# A nanobody against a BolA-like protein: seventeen substitution variants in sequence

The target is a BolA-like protein, possibly one domain of a longer chain, and the binder is a nanobody, the single variable domain of a camelid heavy-chain antibody. The sequences come first.

Target: MSLKAKLEEALTKALKPTFLELIDQSGGCGPSFVIKIVSKQFTNVKLLERHRMVNSAIAEHMPLIHSVSMKCKTPEEFHTETQNM

Starting nanobody: QVQLQESGGGLVQAGGSLRLSCAASGSTSSINILGWYRQAPGKLRELVAAISTSGSTFYADSVKGRFTISRDNAKNTVYLQMNSLKAEDTAVYYCNAESITFFRDIQYWGQGTQVTVSS

Structure prediction before any mutation:
């Protein structure tokens, strides 16, 4: 099972996301990912704590990861995203 | 860059169905998420449905069970099947593509297609 698949499994088990996209941005420096995760568990949770929850979920795999960036949203935040047209 | 073209909008009676299509062209290999937004007169734009490259889907509560998002990766096309339409579904529907990298997110938008549901 790939590192990406292991991360997806870990995030799914720990955070039960309603939407998950793990984007592989790995290059010459080693495995790197952008995580877009939507979970009800982030409701009324400050951004720093959301990042801690994600880091805890994938902690077992962190020694294999060069870098990770994360975008952590609630379903309501994801739904009400506003963009100028 | 990426160009998005919606089709399939129109006038339909309440309880009816429509299927929206959105064809993506240009630098489409970088697209990570495709979605549909809608904006009714006097309201903010809202996300209706989204689909990731892995097939993960999101639906707004107001459309769950009635709308289905799907994509054809070979054609770079996303669809929105809209069943059991209600007057409150009346809006301009916009196709959206998101390209996500470590350094930036880029969003692309279609011109919109009108959906009007009459009772």
């Amino acid at each position: 099972m790939s590192l990406k698949a292991k991360l997806e499994e870990a995030l799914t088990k720990a955070l039960k996301p309603t939407f998950l996209e793990l984007i592989d941005q790995s290059g010459g420096c080693g495995p790197s990912f952008v995580i877009k995760i939507v979970s009800k568990q982030f409701t009324n949770v400050k951004l720093l704590e959301r990042h801690r929850m994600v880091n805890s979920a994938i902690a077992e795999h962190m020694p294999l990861i060069h870098s990770v960036s994360m975008k952590c949203k609630t379903p309501e935040e994801f739904h009400t995203e506003t963009q100028n047209m | 860059q990426v160009q998005l073209q919606e089709s399939g909008g129109g006038l339909v009676q309440a309880g009816g169905s429509l299927r929206l299509s959105c064809a993506a062209s240009g630098s489409t290999s970088s697209i990570n998420i495709l979605g549909w937004y809608r904006q009714a007169p006097g309201k903010l734009r809202e996300l209706v449905a989204a689909i990731s490259t892995s097939g993960s889907t999101f639906y707004a509560d107001s459309v769950k069970g009635r709308f289905t998002i799907s994509r054809d990766n070979a054609k770079n096309t996303v669809y929105l099947q809209m069943n059991s339409l209600k007057a409150e579904d009346t809006a301009v529907y916009y196709c959206n593509a998101e390209s996500i990298t470590f350094f930036r997110d880029i969003q692309y938008w279609g011109q919109g297609t009108q959906v009007t549901v009459s009772s």

Nanobody residues are numbered sequentially along the chain shown, not by an antibody scheme. All structures and outcomes here were computed, not measured, and real binding may differ.

The site on the target combined strands, a helix and the tail of the chain. Phe19, Ile23 and Val34 offered greasy surface on the strands, interrupted by the acidic Glu21 and the basic Lys36 and Lys71. Phe78 and His79 lay on the helix, and Met85 near the chain end. In the starting model, CDR2 of the nanobody lay over Phe19, Glu21 and the helix, while CDR3 ran along the strands towards Gln25 and Lys71. Framework residues Glu46 and Leu47 held His79. Each variant below was built on the running best, which at first was the starting nanobody.

1. The first variant was S54G, in CDR2. It was predicted to be neutral, and the running best was unchanged. Ser54 had only grazed the target's Leu20 and Glu21, and Gly54 still grazed Glu21. The serine side chain probably contributed little, so removing it cost little.

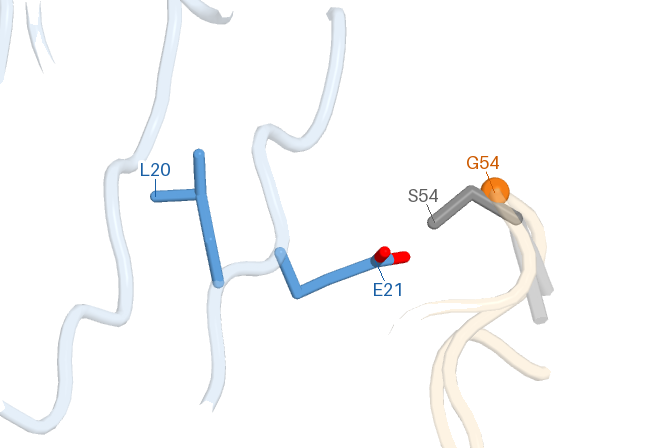
Close-up of the S54G substitution, with target residues Leu20 and Glu21; the old side chain is gray, the new one orange and the target's residues blue. Each close-up shows one of several predicted models, with close polar atoms joined by dashes; the text goes by what most predictions agree on, which may be fewer bonds.

2. F102I altered the middle of CDR3. The variant ranked lower than the running best and was not carried forward. Phe102 had lain against the target's Gln25, Val34, Ser67, Val68 and Ser69, and its backbone had hydrogen-bonded to Gln25. The model could not place Ile102 reliably. A plausible reason is that isoleucine, smaller and without an aromatic ring, covers less of this surface.

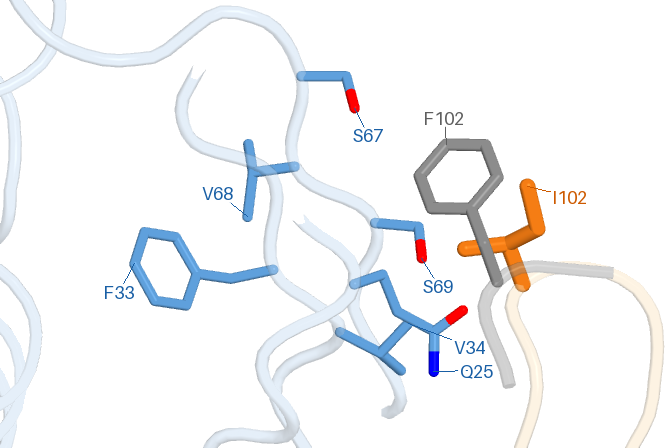
Close-up of the F102I substitution, with target residues Gln25, Phe33, Val34, Ser67, Val68 and Ser69.

3. S52N exchanged one small polar residue of CDR2 for another. Computed binding was essentially unchanged, so the running best stood. Ser52 had touched Phe19 and Glu21 of the target and hydrogen-bonded to Glu21. Asn52 kept all of this and added a hydrogen bond to the backbone of Leu20. Elsewhere, the nanobody's Arg45 lost Met85, Thr53 its hydrogen bond to Glu21, and Ser56 its own bond to the Leu20 backbone. These losses may have offset the gain.

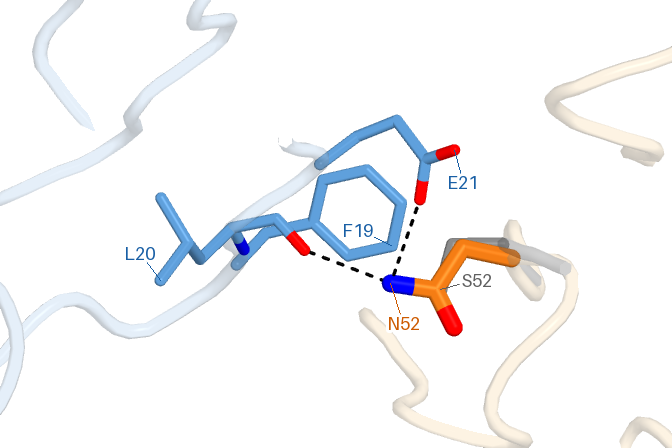
Close-up of the S52N substitution, with target residues Phe19, Leu20 and Glu21.

4. Q107F placed an aromatic ring near the end of CDR3. Predicted affinity fell, and the variant was set aside. Gln107 had made no lasting contact with the target, and the position of Phe107 was too uncertain to interpret. The contacts therefore do not explain the loss.

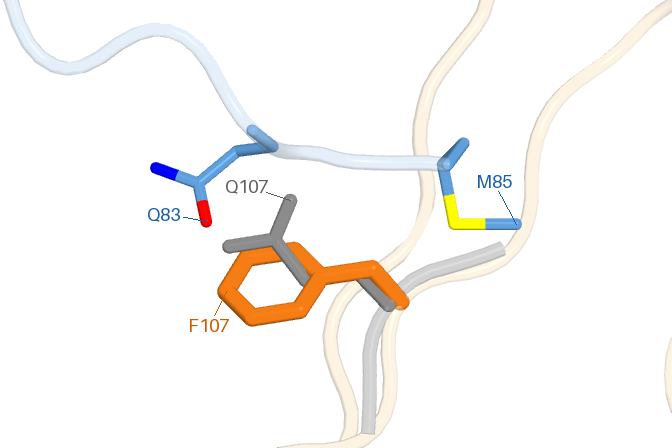
Close-up of the Q107F substitution, with target residues Gln83 and Met85.

5. I51F + T101F put one phenylalanine in CDR2 and another in CDR3. Together they were predicted to be neutral, leaving the running best in place. Residue 51 made only marginal contact with the target's Phe19, before and after. Thr101 had rested on Gln25, which Phe101 met only lightly. Ser54 gained hydrogen bonds to Glu21 through both backbone and side chain, whereas Phe102 lost its contacts with Val34 and Ser69. Gains and losses may have roughly balanced.

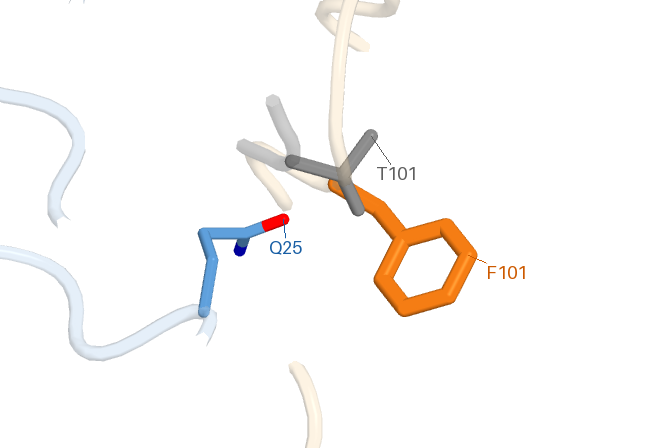
Close-up of the T101F substitution, with target residue Gln25.

6. F58L + D105S changed the end of CDR2 and the later part of CDR3. The pair was predicted to be deleterious and went no further. Phe58 had covered Phe19, Pro75, Phe78 and His79 of the target, and Asp105 had formed a salt bridge with Lys71. Neither replacement could be placed with confidence. Serine carries no charge to pair with Lys71, which may account for part of the loss, but this variant cannot divide the effect between the two positions.

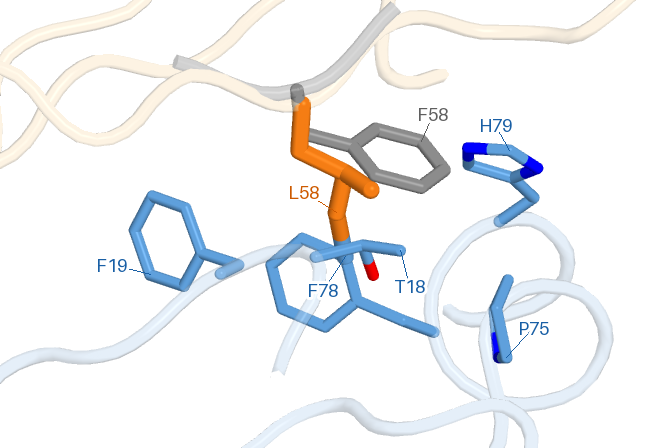
Close-up of the F58L substitution, with target residues Thr18, Phe19, Pro75, Phe78 and His79.

7. D105G tested the CDR3 aspartate by itself. This variant also ranked lower, and the running best remained. Glycine has no side chain with which to keep the salt bridge to the target's Lys71, a likely reason for the predicted loss, although the new contacts were not resolved. Loss of the acid was thus enough to lower the ranking, while the share owed to F58L in the previous variant stayed unknown.

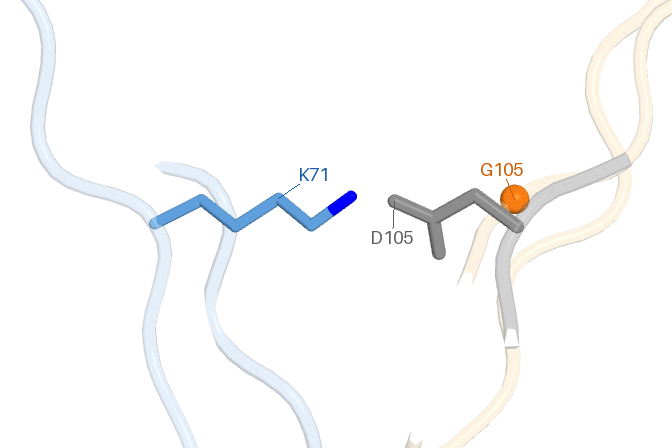
Close-up of the D105G substitution, with target residue Lys71.

8. S52I + F58W changed two CDR2 residues that both touched the target's Phe19. Computed binding went down, and neither substitution was kept. Ser52 had also hydrogen-bonded to Glu21, and Phe58 had reached Pro75, Phe78 and His79. No trustworthy arrangement emerged for the new side chains. Isoleucine cannot replace the hydrogen bond to Glu21, which may have contributed, but the effect of F58W was not isolated.

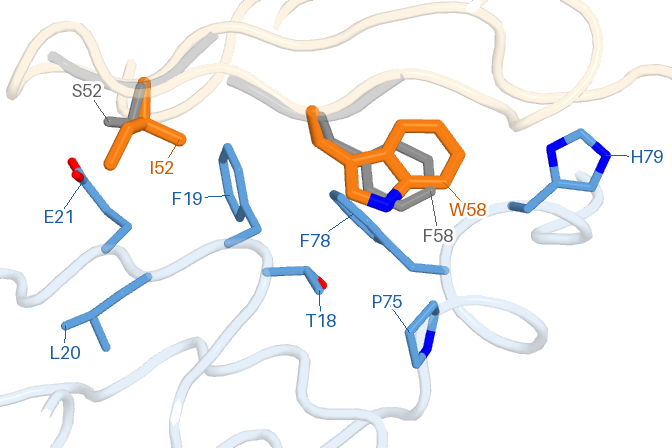
Close-up of the F58W and S52I substitutions, the variant laid onto the earlier design's pose, with target residues Thr18, Phe19, Leu20, Glu21, Pro75, Phe78 and His79.

9. I100L + D105E made two conservative changes in CDR3. The pair gave a clear predicted gain and became the running best. Ile100 had touched Ile23 and Val34 of the target; Leu100 touched Ile23 and Lys36. Asp105 had paired with Lys71 alone, whereas Glu105 formed salt bridges with both Lys36 and Lys71, despite lying near the like-charged Glu81. Ile33 also gained contact with Glu21, and Trp109 with Thr82. The longer acid may have helped by reaching both lysines, but the two substitutions were never separated.

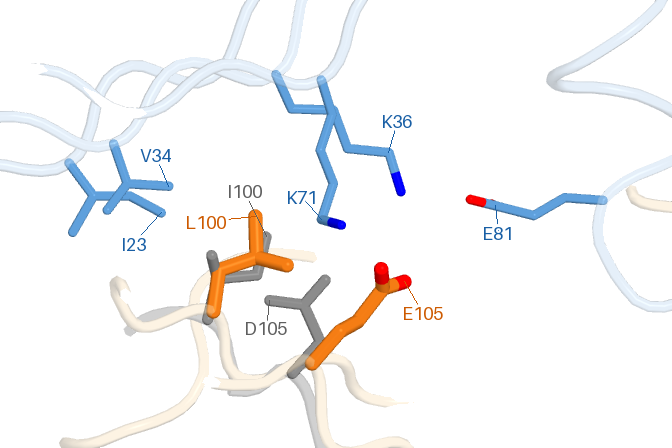
Close-up of the I100L and D105E substitutions, with target residues Ile23, Val34, Lys36, Lys71 and Glu81.

10. N32D + L100W joined a change in CDR1 to one in CDR3. Predicted affinity fell steeply, and the running best was retained. Asn32 had touched Glu21 and Ile23 of the target, and Leu100 had touched Ile23 and Lys36. The model settled on no dependable position for either new residue. Aspartate puts a charge beside the greasy Ile23, a possible cause, though the tryptophan may have done as much or more.

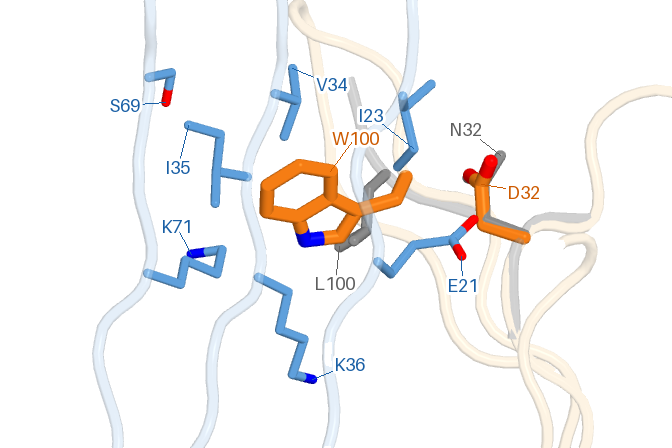
Close-up of the L100W and N32D substitutions, the variant laid onto the earlier design's pose, with target residues Glu21, Ile23, Val34, Ile35, Lys36, Ser69 and Lys71.

11. S52Y put a large aromatic residue in CDR2. The variant ranked far lower and was dropped. Ser52 had sat against the target's Phe19 and Glu21, and the contacts of Tyr52 could not be established. Size is the likeliest difficulty: small Asn52 had been predicted neutral here, while tyrosine is much bulkier.

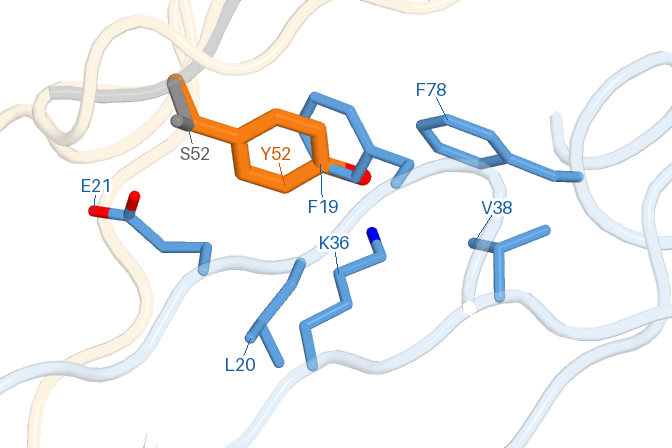
Close-up of the S52Y substitution, the variant laid onto the earlier design's pose, with target residues Phe19, Leu20, Glu21, Lys36, Val38 and Phe78.

12. I51P introduced a proline into CDR2. A large predicted loss followed, and the running best did not change. Ile51 had made only glancing contact with Phe19 of the target, so lost contacts do not explain the size of the effect. Proline's rigid ring may instead have disturbed the shape of the loop, but the uncertain model could not confirm this.

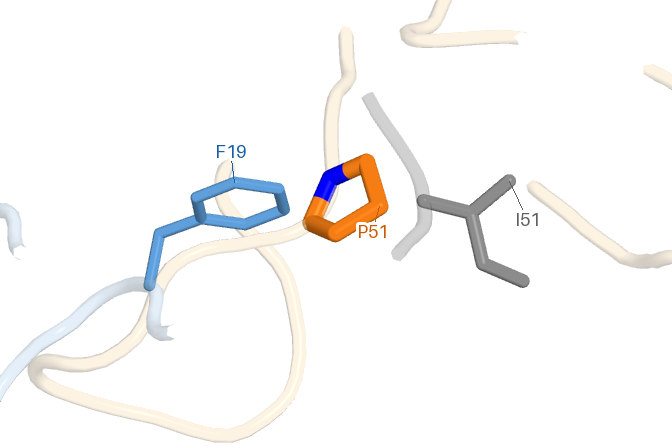
Close-up of the I51P substitution, the variant laid onto the earlier design's pose, with target residue Phe19.

13. F102L + Q107L placed two leucines in CDR3. The variant was predicted to be deleterious and was not adopted. Phe102 had covered Gln25, Ser32, Phe33, Val34, Ser67, Val68 and Ser69 of the target, while Gln107 had just reached Thr82. Neither leucine had a clear modelled position. As with F102I, loss of the aromatic ring may have mattered, but the contribution of Q107L cannot be separated.

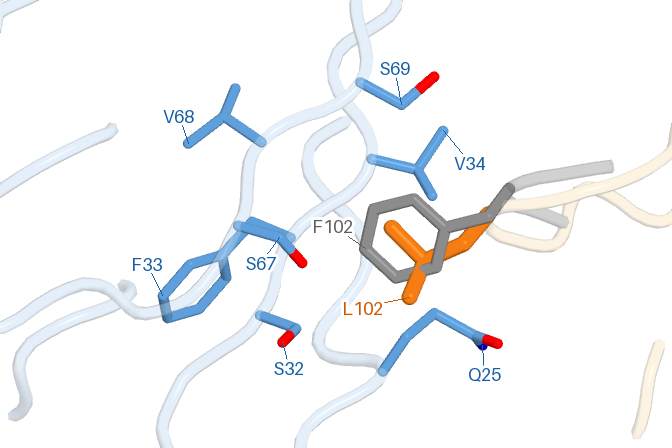
Close-up of the F102L substitution, with target residues Gln25, Ser32, Phe33, Val34, Ser67, Val68 and Ser69.

14. N32R placed a long, positively charged side chain in CDR1. Computed binding went down sharply, and the variant was discarded. Asn32 had touched Glu21 and Ile23 of the target. Arginine might have been expected to pair with Glu21, yet no reliable contact appeared. A charge next to Ile23 may be costly, a reading that also suits N32D.

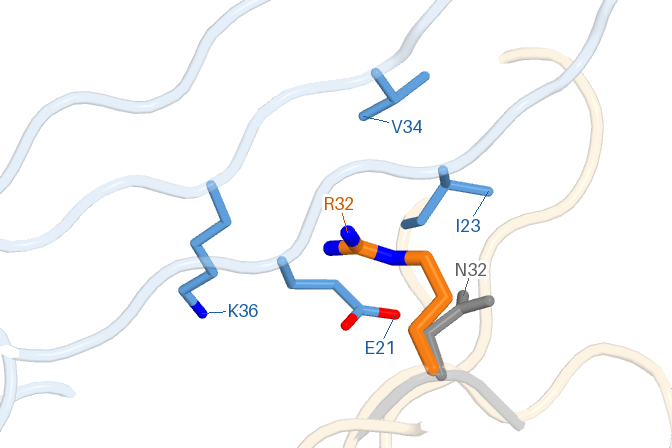
Close-up of the N32R substitution, the variant laid onto the earlier design's pose, with target residues Glu21, Ile23, Val34 and Lys36.

15. Q107H returned to the end of CDR3. It brought a large predicted gain and became the new running best. Gln107 had only brushed the target's Thr82, whereas His107 lay against both Thr82 and Met85. Phe58 lost its contact with His79, and Glu105 no longer lay along Lys71. Histidine's ring, more polar than phenylalanine's, may suit this mixed surface better than the purely greasy side chains tried here.

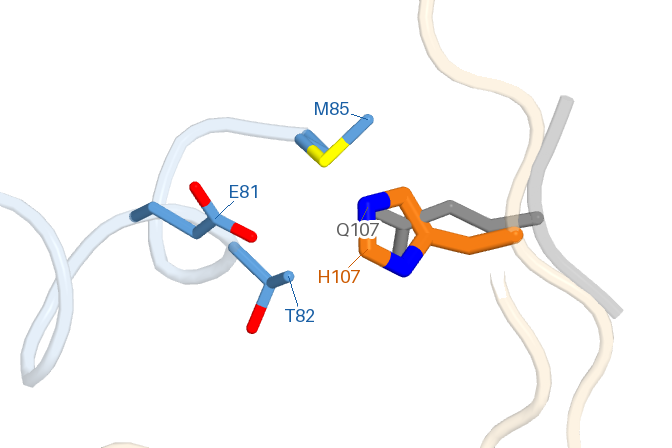
Close-up of the Q107H substitution, with target residues Glu81, Thr82 and Met85.

16. S56W replaced a small CDR2 residue with the largest aromatic one. The variant ranked higher and was carried forward as the running best. Ser56 had hydrogen-bonded to the backbone of the target's Leu20. Trp56 gave that up, but hydrogen-bonded to Glu8 and covered Thr12, Pro17, Thr18, Phe19 and Leu20. Ser52 took up a hydrogen bond to the Leu20 backbone, Phe58 regained His79, and Leu100 reached Glu21. The broad new contact surface probably underlies the predicted gain.

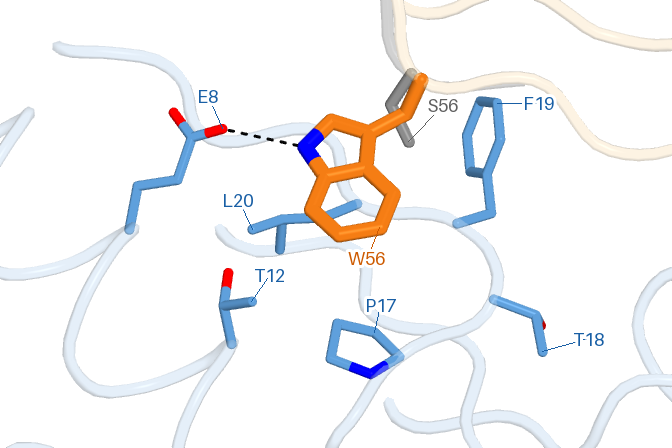
Close-up of the S56W substitution, with target residues Glu8, Thr12, Pro17, Thr18, Phe19 and Leu20.

17. N32H + L100R changed CDR1 and CDR3 together. The pair was predicted to be strongly deleterious, and the running best was kept. Asn32 had touched Glu21 and Ile23 of the target; His32 held no lasting contact. Leu100 had met Glu21, Ile23 and Lys36, with a backbone hydrogen bond to Gln25, but Arg100 lay against Phe19. The whole modelled pose shifted, and framework residues Tyr37, Leu44 and Arg45 lost their contacts with Thr82 and Gln83. Replacing greasy Leu100 with a charged residue may have contributed, though the pair leaves this open.

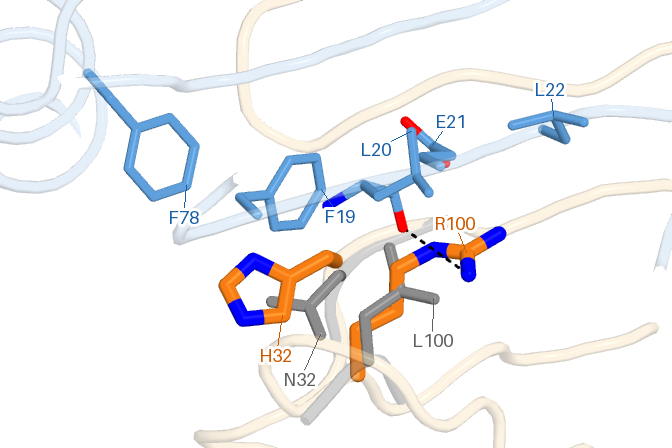
Close-up of the L100R and N32H substitutions, the old binder laid onto the new pose, with target residues Phe19, Leu20, Glu21, Leu22 and Phe78.

The overall best was therefore the nanobody carrying I100L + D105E + Q107H + S56W, which ranked far higher than the starting design in a confidently modelled interface.

Final nanobody: QVQLQESGGGLVQAGGSLRLSCAASGSTSSINILGWYRQAPGKLRELVAAISTSGWTFYADSVKGRFTISRDNAKNTVYLQMNSLKAEDTAVYYCNAESLTFFREIHYWGQGTQVTVSS

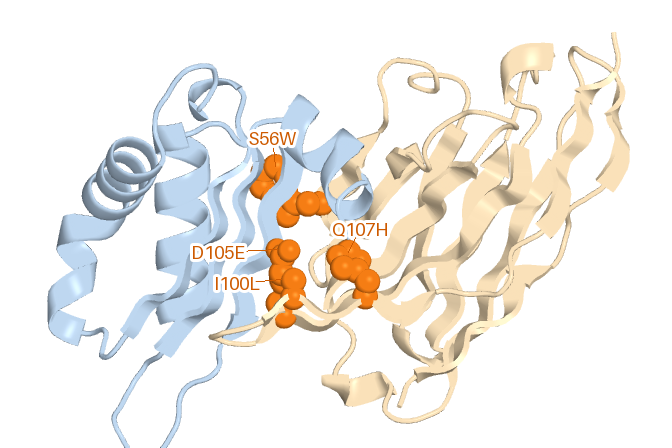
The whole final complex, with the target pale blue, the binder pale orange and the side chains that differ from the start shown as orange spheres.

What this target wants, as far as the predictions show, is a nanobody that covers its greasy strand surface with well-sized side chains and answers its lysines with an acid. In CDR3, they favor phenylalanine at 102, since isoleucine alone lowered the ranking. They favor an acid at 105, facing Lys36 and Lys71, since glycine alone was also unfavorable. Glutamate at 105 and leucine at 100 gained only as a pair, so their separate merits are unknown. Histidine is favored at 107, beside Thr82 and Met85; phenylalanine ranked lower there, though in an earlier background.

In CDR2, the predictions favor tryptophan at 56, where it spreads over the surface from Thr12 to Leu20 and reaches Glu8. Position 52 calls for something small and polar: serine and asparagine ranked alike, while tyrosine fell far behind. Phenylalanine at 58 has broad contacts with Phe19 and the helix and is sensibly kept, although its replacements were tested only alongside other changes. Proline is best avoided at 51, while position 54 tolerated glycine.

In CDR1, asparagine at 32 is the safest choice beside Glu21 and Ile23. Arginine alone brought a large predicted loss, and aspartate and histidine appeared only in pairs that also fell far. The framework contacts of Glu46 and Leu47 with His79 persisted in the final model, but no substitution tested them.